# Substitutions in a nanobody against a Rhizopus HMG box protein

The target was an HMG box domain-containing protein from Rhizopus.

Target sequence: MKTSTRSRSDASKIPRPMNSFMIYRLEKQREIVKECPGANHRDISKIIAKWWKEMSEEEKQSYRTKALMARHEHSQR

Starting nanobody, numbered sequentially along the chain: EVQLQASGGGFVQPGGSLRLSCAASGATDNVVITGWFRQAPGKEREFVSAILNFDGDRHYYADSVKGRFTISRDNSKNTVYLQMNSLRAEDTATYYCAWLGRRSGGTLTVYWGQGTQVTVSS

Folding the sequences together gives this model.
């Protein structure tokens, strides 16, 4: 039974808009790497995921708004 | 508010050693990265070393200090150390410790300690 991984061959050309966590992670990774350029990106990503998990729904709201705006821009011509 | 105090600087001959300390006070429950930075006169601040505090501390070093400097943390205290061996003239700088953590709204905040001067003699 095929589980649809075949379409992934073009995934870099068919982007999905980033969800709120992905926007947060990209933003914080850029900030932390700027301050600590020697740090392993995988370890930085673990810290960011922990921060996201600890954030309240209210704290996450600005990133949900950014995700909605990114989806809107993606749908525009 | 987090406050950081860096100490242990001084004057040393090339090849010598110094140990810097960075003690933190205040609300530190979200401290996950503590680092050392340095700034020589007329130059931009540069990264020296960092310790990431999660399962099994992770240690990072700038290429210029690898093998000579060792960062460590006291598990029972909010204190981070930088052991500096085989010091060279180019290590002369003001050394700052910094706490990198999360604040409300998920914002990254960097708290800086006062600097401590390290001078490696010519």
């Amino acid at each position: 039974m095929k589980t649809s991984t075949r379409s992934r061959s073009d995934a870099s050309k068919i982007p999905r808009p980033m969800n709120s966590f992905m926007i947060y992670r990209l933003e914080k990774q850029r900030e932390i790497v700027k301050e600590c350029p020697g740090a392993n990106h995988r370890d930085i990503s673990k810290i960011i995921a922990k921060w996201w998990k600890e954030m309240s729904e209210e704290e996450k709201q600005s990133y949900r708004t950014k995700a909605l705006m990114a989806r809107h821009e993606h749908s525009q011509r | 508010e987090v406050q950081l105090q860096a100490s242990g600087g001084g004057f040393v001959q090339p090849g010598g050693s110094l140990r810097l300390s960075c003690a933190a006070s205040g609300a530190t429950d979200n401290v996950v990265i503590t680092g050392w930075f340095r700034q020589a006169p007329g130059k931009e601040r540069e990264f020296v070393s960092a310790i990431l505090n999660f399962d099994g501390d992770r240690h990072y070093y700038a290429d210029s200090v690898k093998g000579r400097f060792t960062i460590s943390r006291d598990n029972s205290k909010n204190t981070v150390y930088l052991q500096m061996n085989s010091l060279r003239a180019e290590d002369t700088a003001t050394y700052y410790c910094a706490w990198l953590g999360r604040r409300s709204g998920g914002t990254l905040t960097v708290y800086w300690g006062q600097g401590t001067q390290v001078t490696v003699s010519s």

All structures were modeled, and every binding outcome is a prediction drawn from them rather than a measurement.

## I33L

Under I33L, predicted affinity for the target held steady. In the binder's CDR1 loop, Ile33 had only grazed target Ile32 and Cys36, whereas leucine rested against Cys36. Rearranging a nonpolar side chain at constant size brought no clear benefit, and the starting design remained the running best.

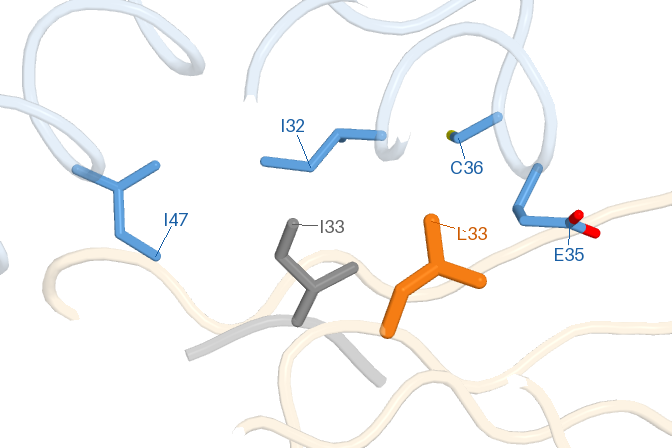
I33L beside target Ile32, Glu35, Cys36 and Ile47, with the old side chain in gray, the new one in orange and target residues in blue. Only one of the repeated predictions is pictured each time, with dashes for its possible hydrogen bonds; the text follows the consensus of the predictions, so the two can differ.

## R102S+G105D

The R102S+G105D variant's predicted grip on the target was looser than before. In CDR3, Arg102 had lain against target Trp51 and formed a salt bridge with Glu54, while the Gly105 backbone hydrogen-bonded to target Glu59. The variant could not be placed reliably, so its contacts were unknown. Removing a positive charge and adding a negative one near these glutamates was plausibly unfavorable, but neither substitution could be blamed alone. Both were discarded.

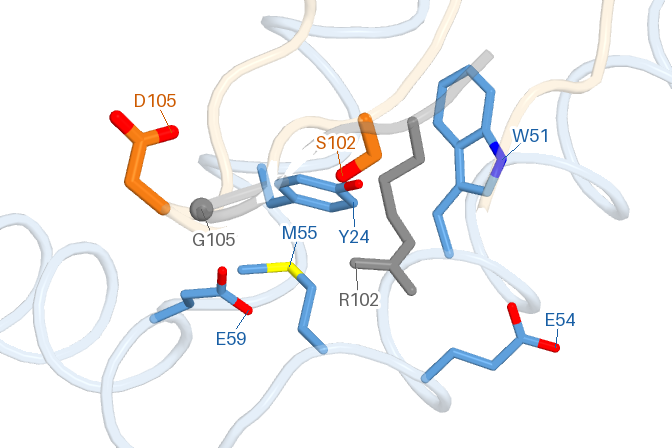
R102S+G105D with target Trp51, Glu54 and Glu59.

## F54G

Swapping in F54G left the nanobody a stronger predicted binder. Phe54 in CDR2 had packed against target Asp43, Lys46 and Ile47, while glycine kept only a faint contact with Ile47. Lost packing does not explain a gain, although glycine may have relieved crowding or allowed a more favorable loop shape. This variant became the running best.

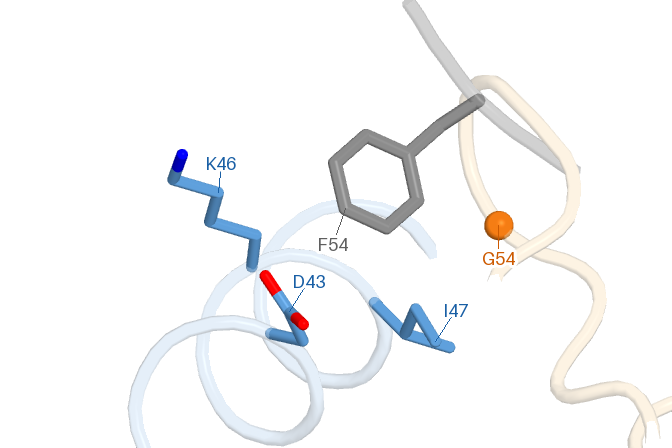
F54G with target Asp43, Lys46 and Ile47.

## I33V

Under I33V, computed affinity rose sharply. In the running best, binder Ile33 lay against target Ile32, Glu35 and Cys36; valine kept Glu35 and Cys36 but gave up Ile32. Valine is one carbon smaller than isoleucine or leucine, and leucine had made no difference earlier, so a smaller nonpolar group may have fitted better against this end of the target helix. I33V was carried forward with F54G.

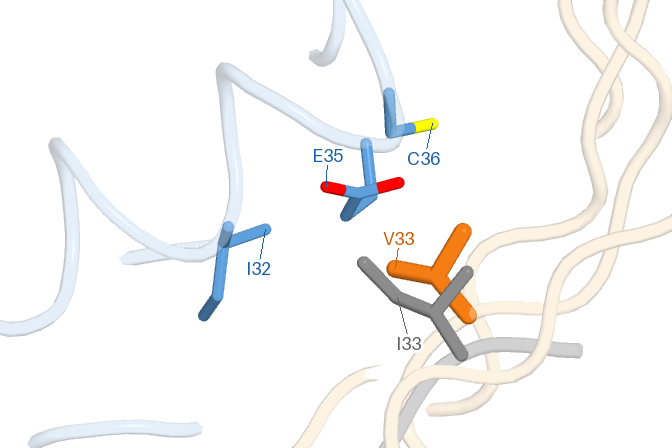
I33V with target Ile32, Glu35 and Cys36.

## G105L+L108I

The G105L+L108I variant's modeled grip was far looser than before. In CDR3, Leu105 pressed against target Glu59, which glycine had scarcely reached, and Ile108 met target Lys28, Glu31 and Trp51 just as leucine had. These contacts did not account for so large a loss. Giving up a flexible glycine or adding a branch near the backbone could have strained the loop, but the effects were not separated, and neither substitution was kept.

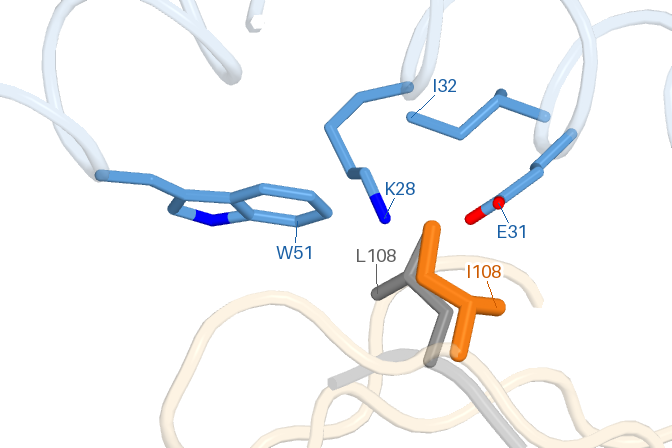
L108I with target Lys28, Glu31, Ile32 and Trp51.

## G106Y

Swapping in G106Y left the nanobody an equally good binder in the prediction. This CDR3 position kept its backbone hydrogen bond to target Lys28. The tyrosine added packing against target Trp51, Glu54, Met55 and Glu59, plus a hydrogen bond to Glu54. The cost of replacing glycine may have offset the broader contact. The running best was unchanged.

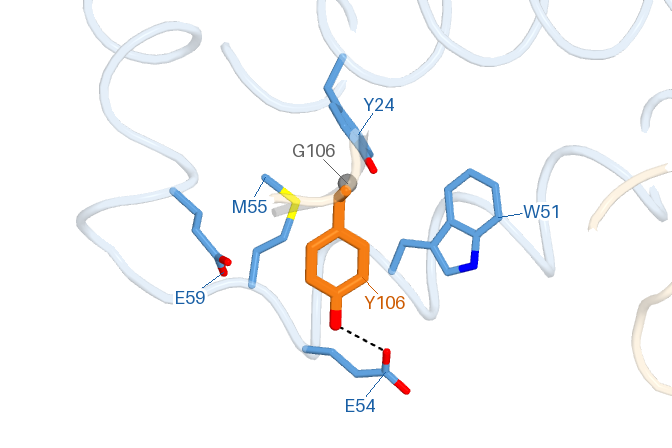
G106Y with target Tyr24, Trp51, Glu54, Met55 and Glu59.

## R102Q

Under R102Q, expected affinity went down. Glutamine still lay against target Trp51, as binder Arg102 had, but the neutral amide could not form the salt bridge with target Glu54. Because the packing survived, the loss pointed to the value of the positive charge, consistent with the earlier R102S+G105D result. Arg102 was retained.

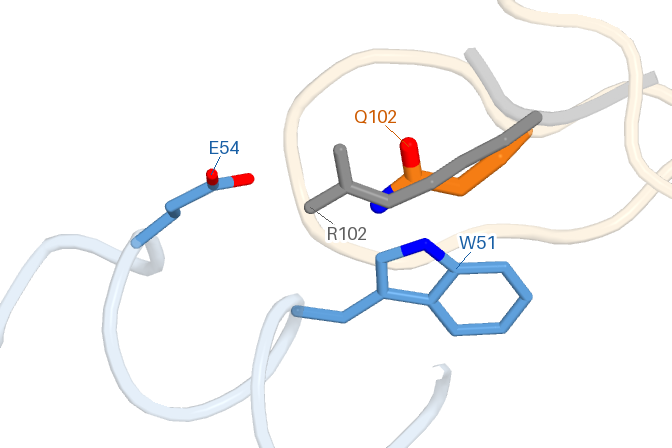
R102Q with target Trp51 and Glu54.

## V110L

The V110L variant's predicted grip was no tighter or looser than before. Valine and leucine at this CDR3 position both rested on target Glu35. The extra carbon found no new partner, which may explain why it added nothing, and valine stayed.

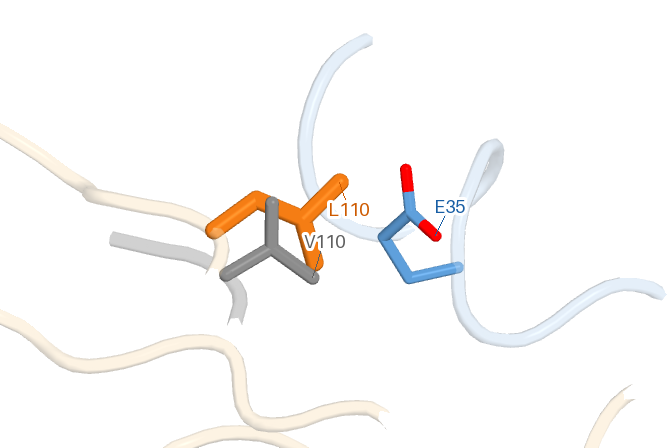
V110L with target Glu35.

## V110K

Swapping in V110K left predicted binding about as strong as before. Lysine preserved valine's packing against target Glu35 and added a salt bridge to it. An ion pair at a protein surface often gains little, since both charges must give up some contact with water, and that may have applied here. The substitution was not adopted.

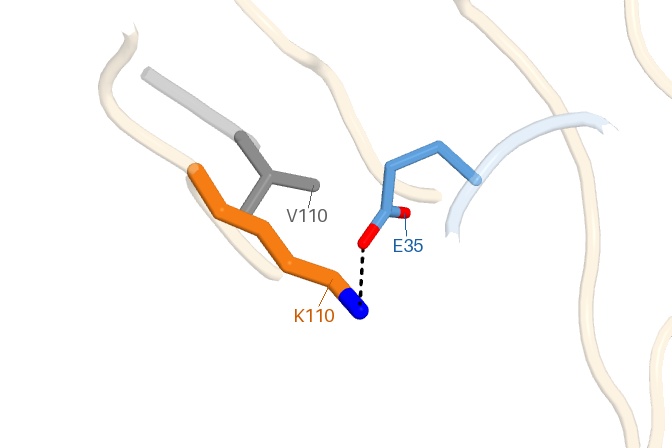
V110K with target Glu35.

## N53Y+V110R

Under N53Y+V110R, computed affinity held steady. Binder position 53 in CDR2 only brushed target Ile47, whether it held asparagine or tyrosine. Arg110, like lysine before it, kept the packing against target Glu35 and added a salt bridge. Barring effects that canceled, neither the ring nor the charge offered much, and the running best stood.

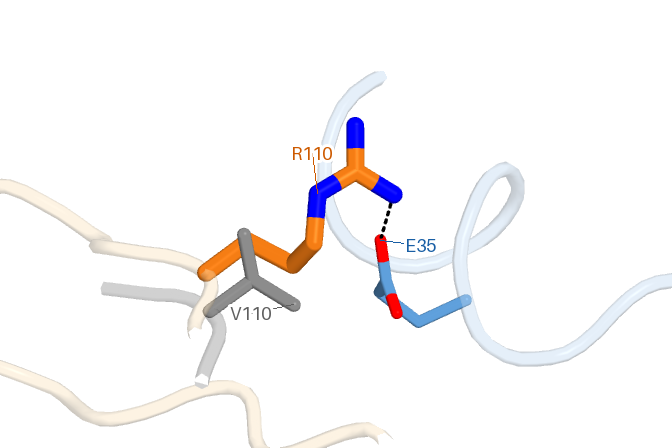
V110R with target Glu35.

## T107S

The T107S variant's modeled grip matched that of the running best. Thr107 in CDR3 made only glancing contact with target Lys28, and serine did the same. Threonine's methyl group therefore seemed to contribute little to the interface. The substitution was not carried forward.

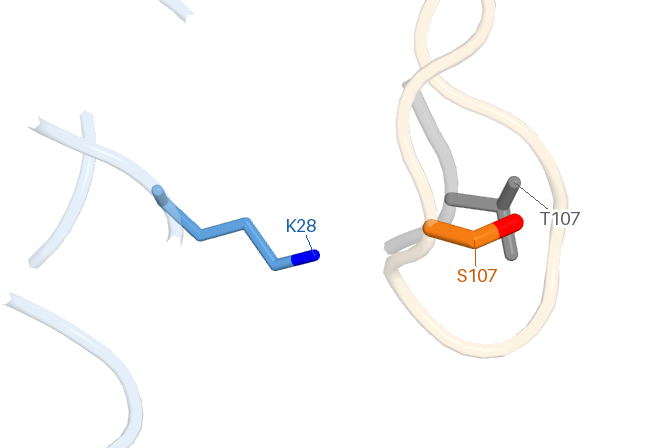
T107S with target Lys28.

## T107R

Swapping in T107R gave an equally good predicted binder. Despite its length and charge, arginine stayed at the fringe of target Lys28, as threonine had. Like charges might have repelled, so the absence of a penalty suggested that the side chain could point toward solvent. Thr107 remained.

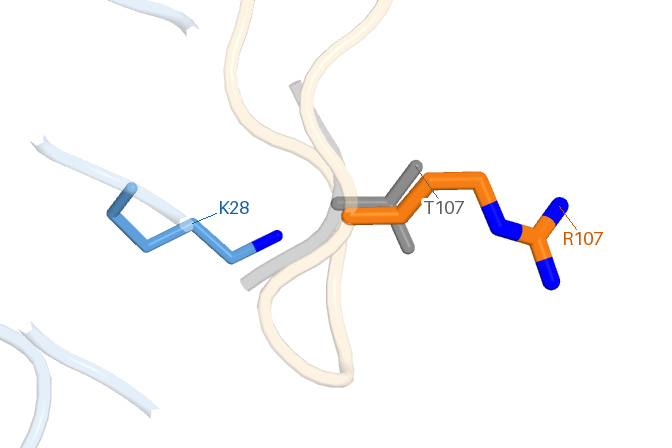
T107R with target Lys28.

## V32I+R58L

Under V32I+R58L, predicted affinity fell. In CDR1, the binder's new isoleucine packed against target Ile32 and Trp51, as Val32 had. In CDR2, Leu58 still touched target Asp43 but lacked the salt bridge made by Arg58. Putting a hydrocarbon in place of the aspartate's charged partner was a plausible cause, though crowding at binder position 32 could not be excluded. The pair was rejected.

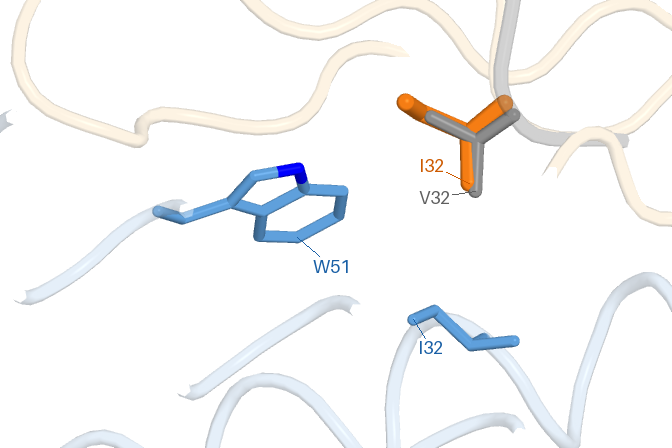
V32I in the binder, with target Ile32 and Trp51.

## G101F+G106Y

The G101F+G106Y variant's computed grip was tighter than before. In CDR3, position 101 made no lasting contact with the target as either glycine or phenylalanine. Tyr106 again lay across target Trp51, Glu54, Met55 and Glu59 and hydrogen-bonded to Glu54, but the backbone hydrogen bond at this position moved from target Lys28 to Tyr24.

G106Y alone had been neutral on the same running best, so the gain appeared to need Phe101, perhaps because it altered how the loop sat. G101F was never tried alone, leaving open whether it needed the tyrosine. Both substitutions joined F54G and I33V in the running best.

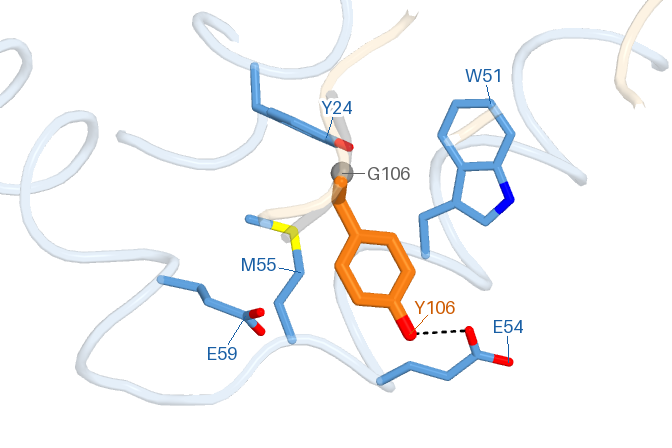
G106Y with target Tyr24, Trp51, Glu54, Met55 and Glu59.

## T107K

Swapping in T107K left expected binding essentially unchanged. Lysine, like the threonine it replaced, hardly engaged target Lys28. Together with the serine and arginine variants, this suggested that binder position 107 tolerated polar side chains of quite different sizes. The running best kept threonine.

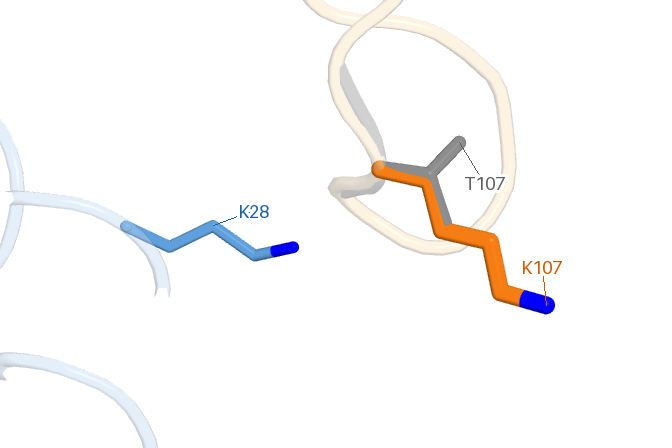
T107K with target Lys28.

## L100H

Under L100H, modeled affinity dropped steeply. Leu100 in CDR3 had packed against target Ile32 and Glu35, whereas histidine reached only Glu35. The salt bridge between binder Arg102 and target Glu54 also disappeared. A flat, polar ring probably suited the nonpolar surface of Ile32 poorly, and the disturbance may have spread along the loop. Leucine was retained.

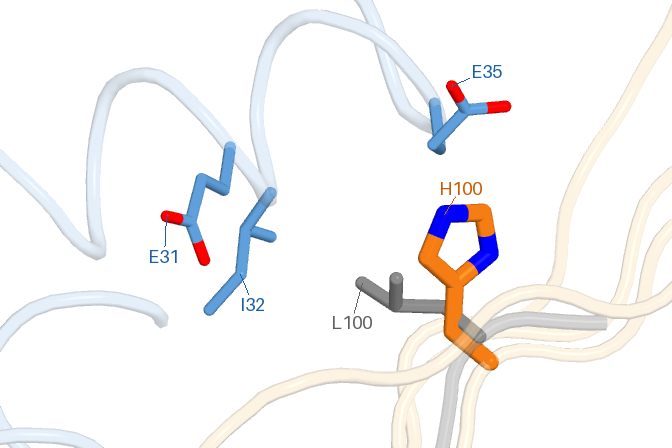
L100H with target Glu31, Ile32 and Glu35.

## D55E

The D55E variant's predicted grip was neither tighter nor looser. Neither aspartate nor glutamate at this CDR2 position made persistent contact with the target, so lengthening the side chain at constant charge presumably had little to act on. Asp55 stayed.

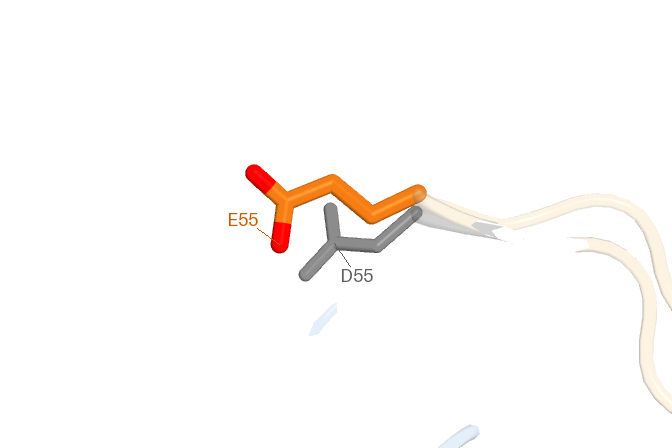
D55E, with no target residue close enough to be drawn.

## L108P

Swapping in L108P left the nanobody a weaker predicted binder. Proline kept leucine's contacts with target Lys28, Glu31 and Trp51, yet elsewhere in CDR3, Arg102 lost its salt bridge to target Glu54. Proline restricts the backbone and may have reshaped the loop. The earlier loss with G105L+L108I was compatible with a preference for leucine here, though it did not establish one. Leu108 was kept.

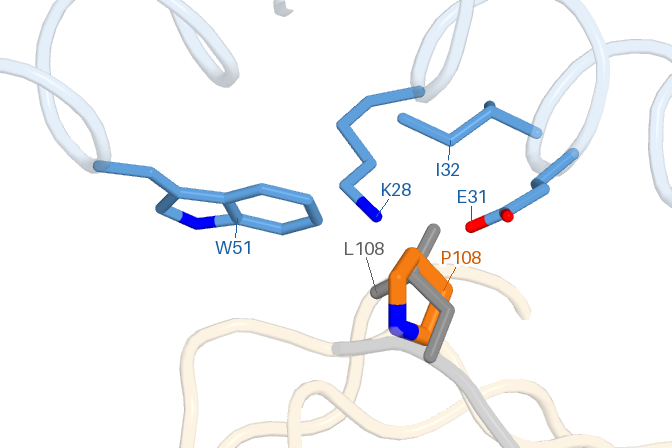
L108P with target Lys28, Glu31, Ile32 and Trp51.

## I33V+F54G+G101F+G106Y

The best design overall carried I33V+F54G+G101F+G106Y. It was predicted to bind far better than the starting nanobody, and its interface was modeled with confidence.

Final sequence: EVQLQASGGGFVQPGGSLRLSCAASGATDNVVVTGWFRQAPGKEREFVSAILNGDGDRHYYADSVKGRFTISRDNSKNTVYLQMNSLRAEDTATYYCAWLFRRSGYTLTVYWGQGTQVTVSS

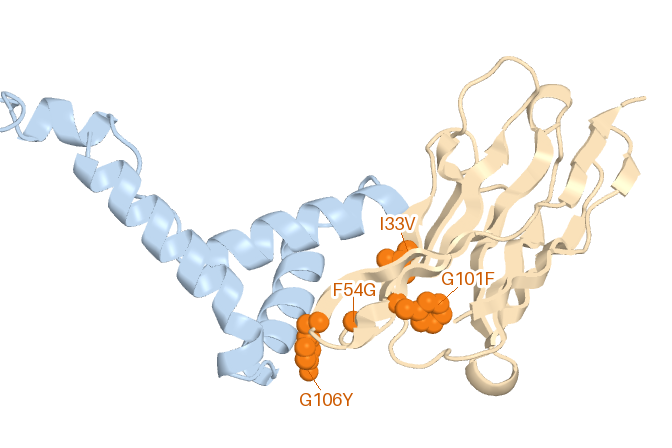
The final complex, with the target in pale blue, the binder in pale orange and the side chains that differ from the start as orange spheres.

## What the target wants from a binder

The predictions favored well-fitted nonpolar side chains against the target's helices. Binder Val33 met target Glu35 and Cys36, and Leu100 met target Ile32 and Glu35. Binder Val32 covered target Ile32 and Trp51, while Leu108 lay against target Lys28, Glu31 and Trp51. Smaller was sometimes better, with valine preferred at binder position 33 and glycine at 54. Tyr106 extended the interface over target Trp51, Glu54, Met55 and Glu59, but brought no predicted gain without Phe101.

Around this packing, the models favored arginines facing acidic residues: Arg102 with target Glu54 and, less certainly, Arg58 with target Asp43. Other binder residues contributed contacts but were never varied. Phe37, Phe47, Ala50 and Leu52 met target Glu35, Pro37, Cys36 and Ile47, respectively, and Tyr60 lay along the target loop, hydrogen-bonding to the Asn40 backbone and to Asp43.

The predictions argued against removing the charge at binder position 102, placing histidine at 100 or proline at 108, and making G105L+L108I or V32I+R58L. The substitutions tried at 53, 55, 107 and 110 were tolerated without benefit, even when they added a salt bridge. Overall, the predictions favored a compact nonpolar fit and a CDR3 loop that kept Arg102 paired with target Glu54.